An arginine on a helix, with nanobody side chains gathered around it, is the landmark of this site. The target is a Drosophila melanogaster protein, possibly just one domain of it.

Target sequence: MAPKFNNSADVLTLNIVDLRKIVPPAEIECLEQKKRNEEELKAEREDIHVKLNKTLQRLIRVDDQLEVDRISDQEYRYLESLRRRMSLRHQLLAERLVRVGSRLARAKFELSKLETAIYENLLNRGLI

Starting nanobody: EVQLVESGGGLVQAGGSLRLSCVASGIIDRDDMMAWYRQPPGNERDWVATIIRKVELYADSVKGRFTVSRDNAKNTLYLQMNSLEPEDTATYYCWDEDNEIWGQGTLVTVSS

All structures and outcomes here come from computation, not experiment. Numbering is sequential along each chain, with no antibody scheme.

That arginine is target Arg85, contacted by binder Met33 in CDR1, Trp47 in the framework, and Thr50 and Leu57 in CDR2. Nearby, target Leu88 and Leu92 offer a hydrophobic patch on a largely positive surface. Each substitution is made in the binder, starting from the best design so far, the incumbent.

Q: Is the Met33Val design predicted to hold the target more tightly?

A: Seemingly not; its grip loosens. Methionine lies against target Arg85, Met86 and Arg89, whereas valine yields no reliable pose. A short, beta-branched side chain may not reach that surface.

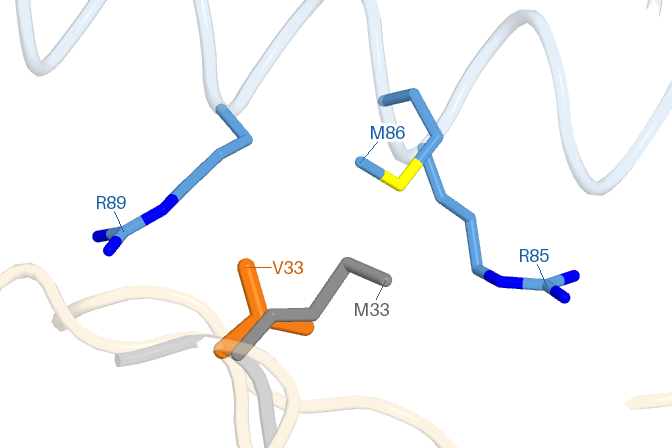
Met33Val beside target Arg85, Met86 and Arg89, with the old side chain gray, the new one orange and target residues blue. Here and below, any dashes link polar atoms that lie close in one sampled model; the discussion ignores those that don't recur across predictions.

Q: Before Ile52Pro goes on the order sheet, does it hurt binding?

A: Yes, predicted binding suffers. Isoleucine covers target Leu88 and Leu92; with proline, the binder cannot be placed confidently. Proline probably sacrifices hydrophobic contact and constrains CDR2.

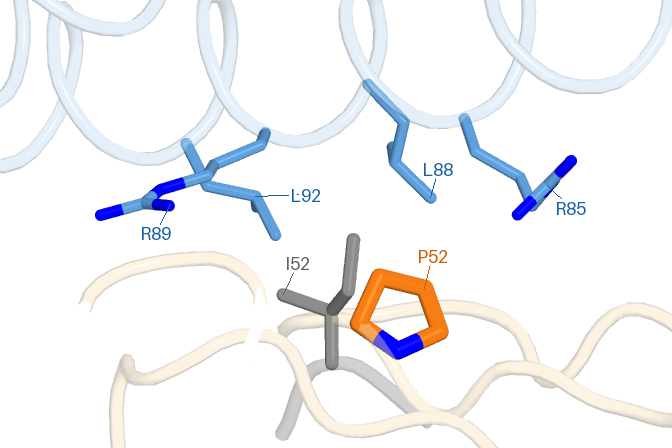
Ile52Pro laid onto the earlier pose, with target Arg85, Leu88, Arg89 and Leu92.

Q: Claim: the Glu97Val design binds better than the incumbent. Agree or disagree?

A: Disagree; it is predicted to bind worse. This CDR3 glutamate forms a salt bridge with target Arg58 and rests against Met86 and Arg89. Valine cannot pair charges, and no convincing pose emerges.

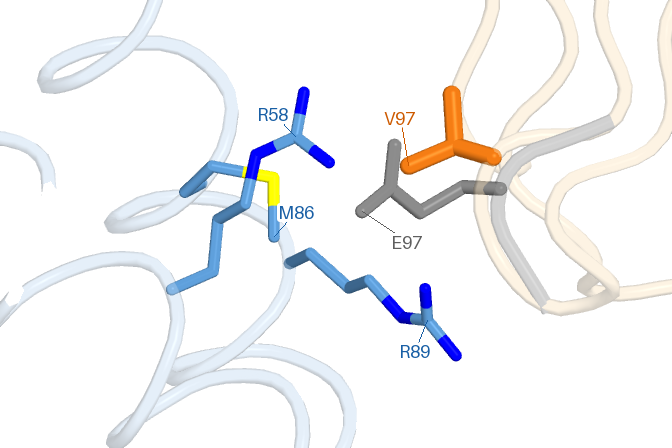
Glu97Val laid onto the earlier pose, with target Arg58, Met86 and Arg89.

Q: Rank Thr50Leu against the incumbent: which binds more strongly?

A: The incumbent, by prediction. Threonine sits against target Arg85, while leucine leaves the pose uncertain, perhaps because it fits that space poorly.

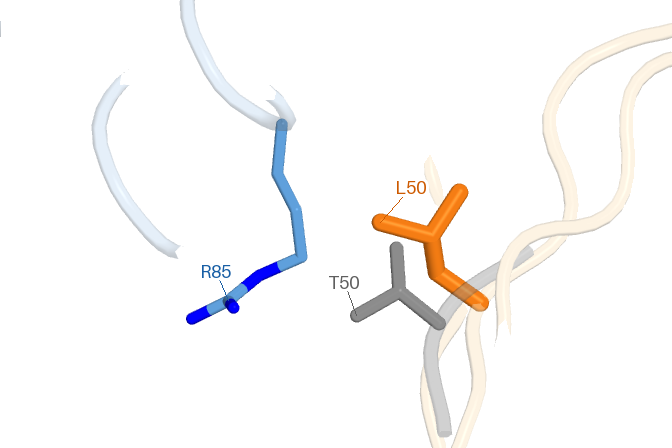
Thr50Leu beside target Arg85.

Q: Which direction does predicted affinity move with Thr50Tyr?

A: Downward. Threonine's contact with target Arg85 gives way to an unsettled pose. Aromatic rings can stack on arginine, but there may be no room here.

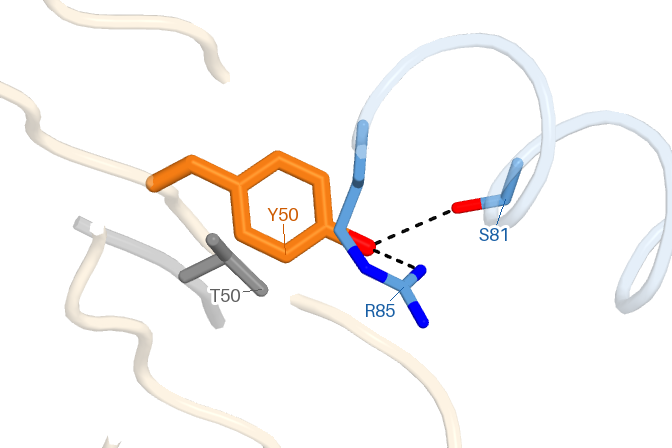
Thr50Tyr with target Ser81 and Arg85.

Q: Could you tell me whether Glu97Leu weakens or strengthens the grip?

A: Neither; the modelled grip is essentially unchanged, and the incumbent stays. The binder sits differently, however: leucine meets target His49 instead of Arg58, Met86 and Arg89. The tie therefore does not show that leucine can do glutamate's job.

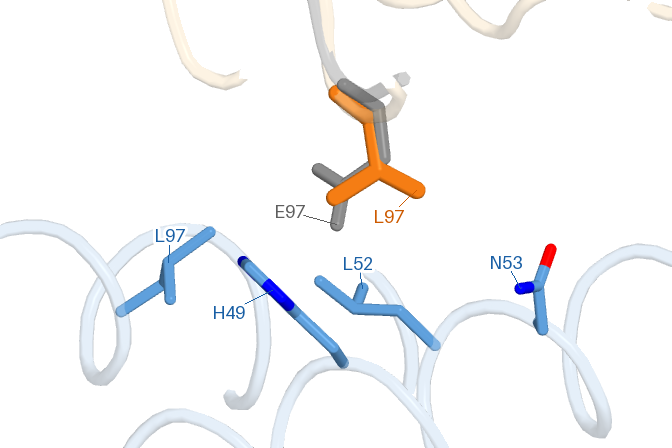
Glu97Leu, with the old binder laid onto the new pose, near target His49, Leu52, Asn53 and Leu97.

Q: Does the Met33Asp design hold on more tightly?

A: Seemingly not; its computed grip loosens. No dependable pose replaces methionine's packing against target Arg85, Met86 and Arg89. Despite those arginines, this position appears to need nonpolar reach more than negative charge.

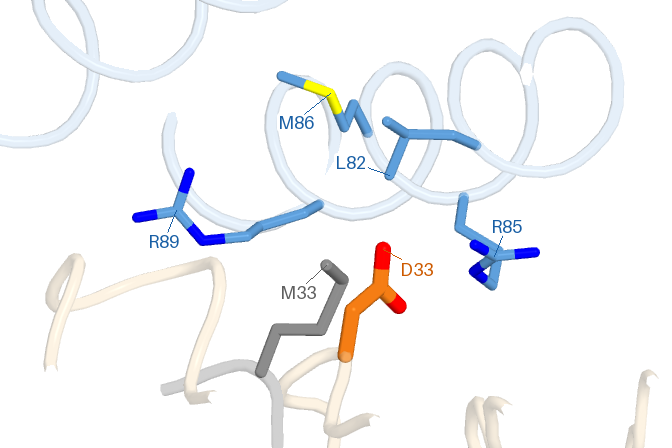
Met33Asp with target Leu82, Arg85, Met86 and Arg89.

Q: Before anyone orders Thr50Asn, does it hurt binding?

A: Yes, binding is expected to suffer. Threonine touches target Arg85, but asparagine gives no trustworthy placement. With aliphatic, aromatic and polar replacements all falling short, threonine's compact shape seems to matter.

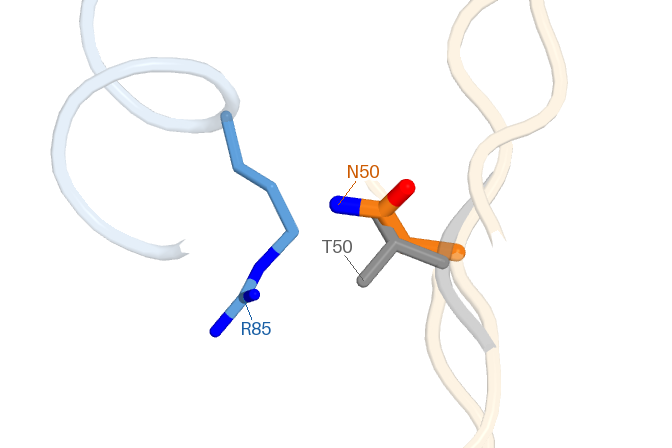
Thr50Asn beside target Arg85.

Q: Claim: Glu100Arg makes a better binder than the incumbent. Agree or disagree?

A: Disagree; predicted binding is about equal, so the substitution is not kept. CDR3 loses a salt bridge to target Lys54 and brings positive charge near target Arg58. A new backbone hydrogen bond between binder Asp31 and target Arg89 may compensate.

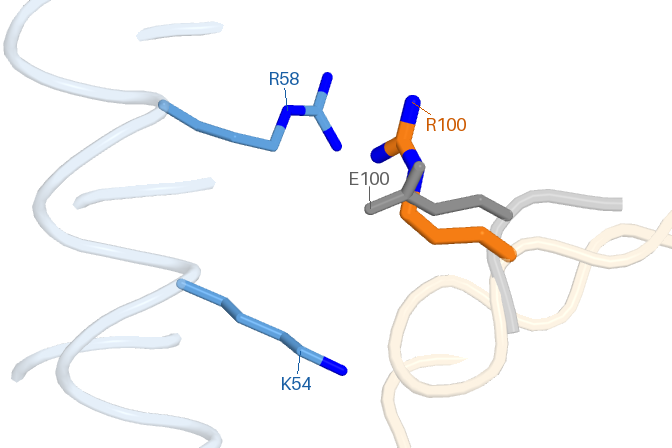
Glu100Arg with target Lys54 and Arg58.

Q: Rank Leu57Gln against the incumbent: which binds more strongly?

A: The incumbent is predicted to. Leucine leans on target Arg85, and glutamine leaves the docking in doubt. A polar amide may be a poorer partner for arginine's hydrocarbon stem.

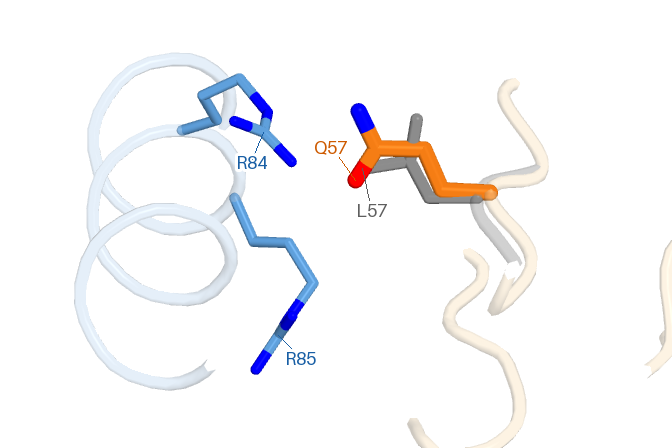
Leu57Gln with target Arg84 and Arg85.

Q: Which way does computed affinity move with Asp29Glu?

A: Upward, and this design becomes the incumbent. Aspartate in CDR1 pairs with target Arg96, yet the longer glutamate finds no consistent partner. Binder Asp60, in the framework, gains a salt bridge to target Arg77, so the benefit may be indirect.

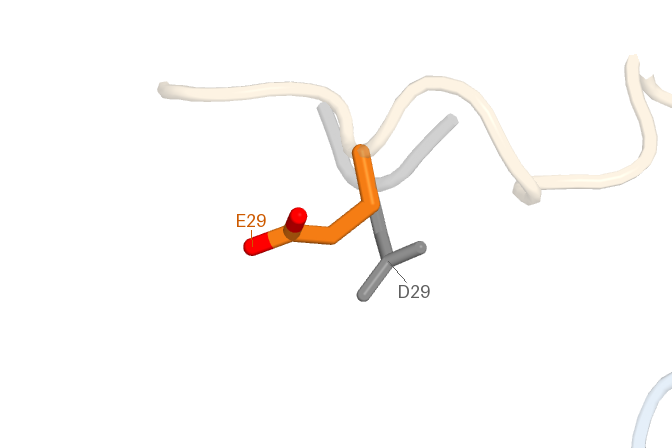
Asp29Glu, with the old binder laid onto the new pose and no target residue close enough to draw.

Q: Would you say Leu57Phe weakens or strengthens the grip?

A: It strengthens the predicted grip and is carried forward with Glu29. In the incumbent, leucine contacts target Arg84 and Arg85; phenylalanine keeps these and reaches Leu88, although binder Asp31 stops packing against target Leu92. Considering glutamine's result too, a broad nonpolar face seems to suit this spot.

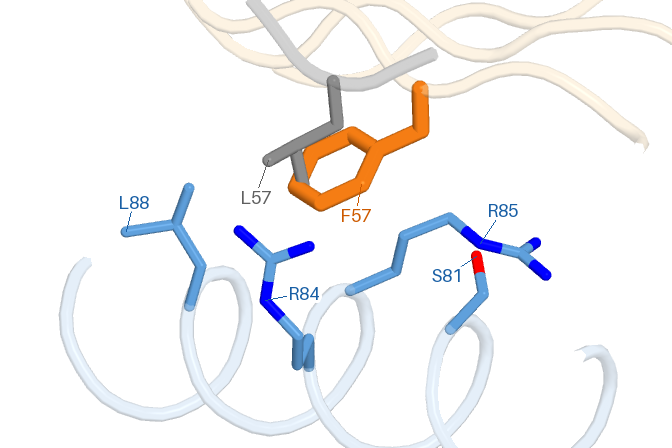
Leu57Phe with target Ser81, Arg84, Arg85 and Leu88.

Q: Is the Met33Leu design modelled as holding on more tightly?

A: Seemingly yes, and Leu33 joins Glu29 and Phe57 in the incumbent. Methionine touches target Met86 and Arg89, leucine only Arg89. Elsewhere, binder Glu29 settles against target Arg96, binder Asp32 and Asp98 gain salt bridges to target Arg89 and Lys51 respectively, and binder Arg53 escapes the like charge of target Arg99. Leucine may supply the nonpolar reach that valine and aspartate lack while letting its neighbours sit better.

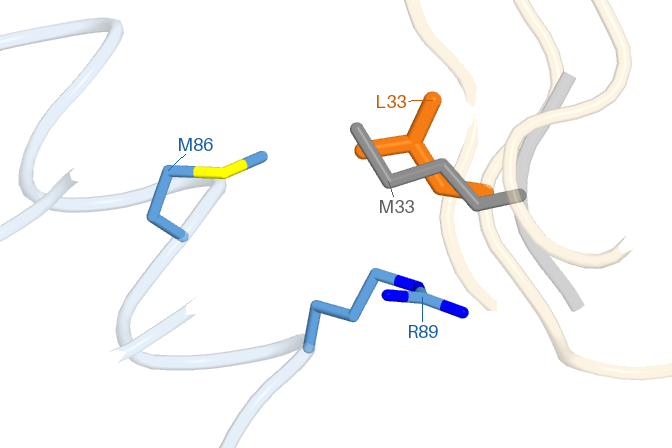
Met33Leu with target Met86 and Arg89.

Q: Before Val55Pro goes on the order sheet, does it hurt binding?

A: Yes, predicted binding suffers badly. Valine rests on target Leu88, and with proline no credible pose remains. Proline lacks a backbone amide hydrogen and restricts the chain, which may distort CDR2.

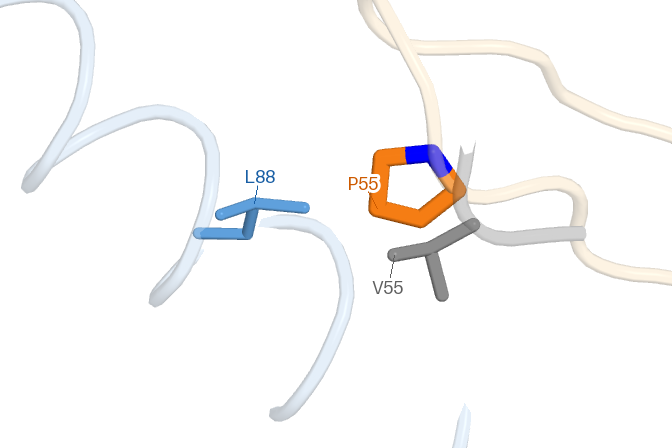
Val55Pro beside target Leu88.

Q: Claim: the Asp31Leu design binds better than the incumbent. Agree or disagree?

A: Disagree; its modelled binding is worse. Aspartate only grazes target Leu92, and leucine makes no lasting contact. The cost seems to lie elsewhere: binder Glu29 leaves target Arg96, binder Asp32 loses its bridge to target Arg89, and binder Arg30 and Arg53 approach the like charges of target Arg96 and Arg99.

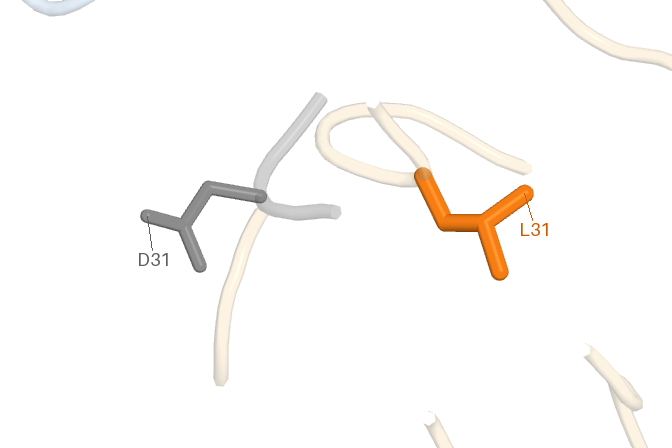
Asp31Leu, with the old binder laid onto the new pose and no target residue near enough to show.

Q: Rank Leu33Pro against the incumbent: which binds more strongly?

A: The incumbent, by a wide predicted margin. Proline still touches target Arg89, and binder Asp98 gains packing against target Lys51. But binder Glu29, Ile52 and Glu97 lose their packing against target Arg96, Leu92 and Arg89 respectively, suggesting a backbone disturbance that spreads across the loops.

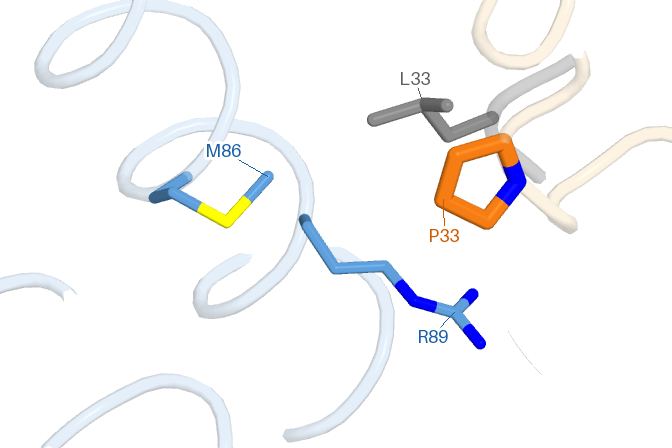
Leu33Pro with target Met86 and Arg89.

Q: Which direction does expected affinity move with Arg53Tyr?

A: Sharply downward. This CDR2 arginine lies along target Leu92 and pairs with Glu95; uncharged tyrosine merely brushes Leu92. Binder Asp31 gains a salt bridge to target Arg99, but binder Asp32 and Asp98 lose theirs to target Arg89 and Lys51, and binder Glu29 leaves target Arg96. The pairing with Glu95 may help align the whole interface.

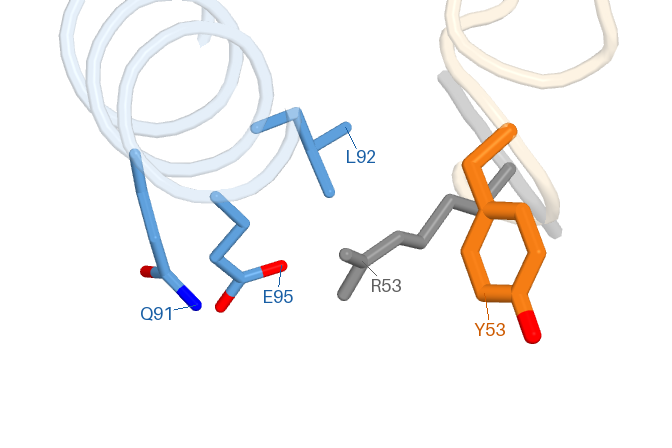
Arg53Tyr with target Gln91, Leu92 and Glu95.

The best design overall carries Asp29Glu, Met33Leu and Leu57Phe. It is predicted to bind far better than the start, with moderate confidence in its modelled interface.

Final sequence: EVQLVESGGGLVQAGGSLRLSCVASGIIERDDLMAWYRQPPGNERDWVATIIRKVEFYADSVKGRFTVSRDNAKNTLYLQMNSLEPEDTATYYCWDEDNEIWGQGTLVTVSS

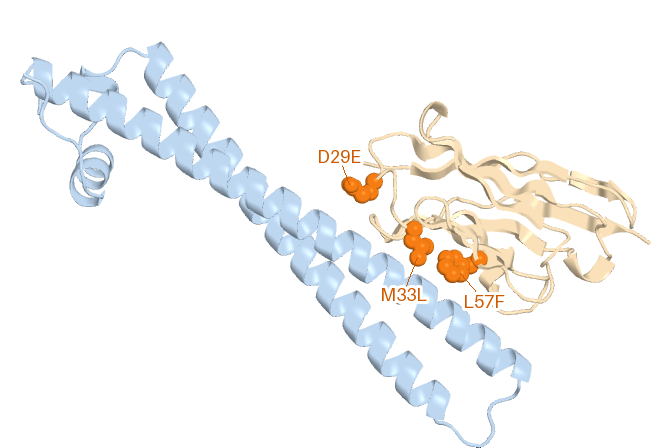
The final complex, with the target pale blue, the binder pale orange and the side chains changed from the start as orange spheres.

What does this target want from a binder? The predictions favor a mostly nonpolar centre: binder Trp47, a compact Thr50, Ile52 and an aromatic Phe57 around target Arg85, with binder Ile52 and Val55 covering target Leu88. At binder position 33, against target Arg89, leucine does best of the residues tried.

Around that centre, they favor matched charges. Binder Asp32, Glu97 and Asp98 converge on target Arg89, while the binder's acids also meet target Lys51, Lys54, Arg58, Arg77 and Arg96. Binder Arg53 supplies the positive partner for target Glu95, and binder Glu100 appears more negotiable.

In the binder, the predictions argue against proline at 33, 52 or 55, larger residues at 50, valine or aspartate at 33, glutamine at 57, valine at 97 and tyrosine at 53. They also favor keeping Asp31 over leucine, a reminder that a residue with little direct contact can still matter to its neighbours.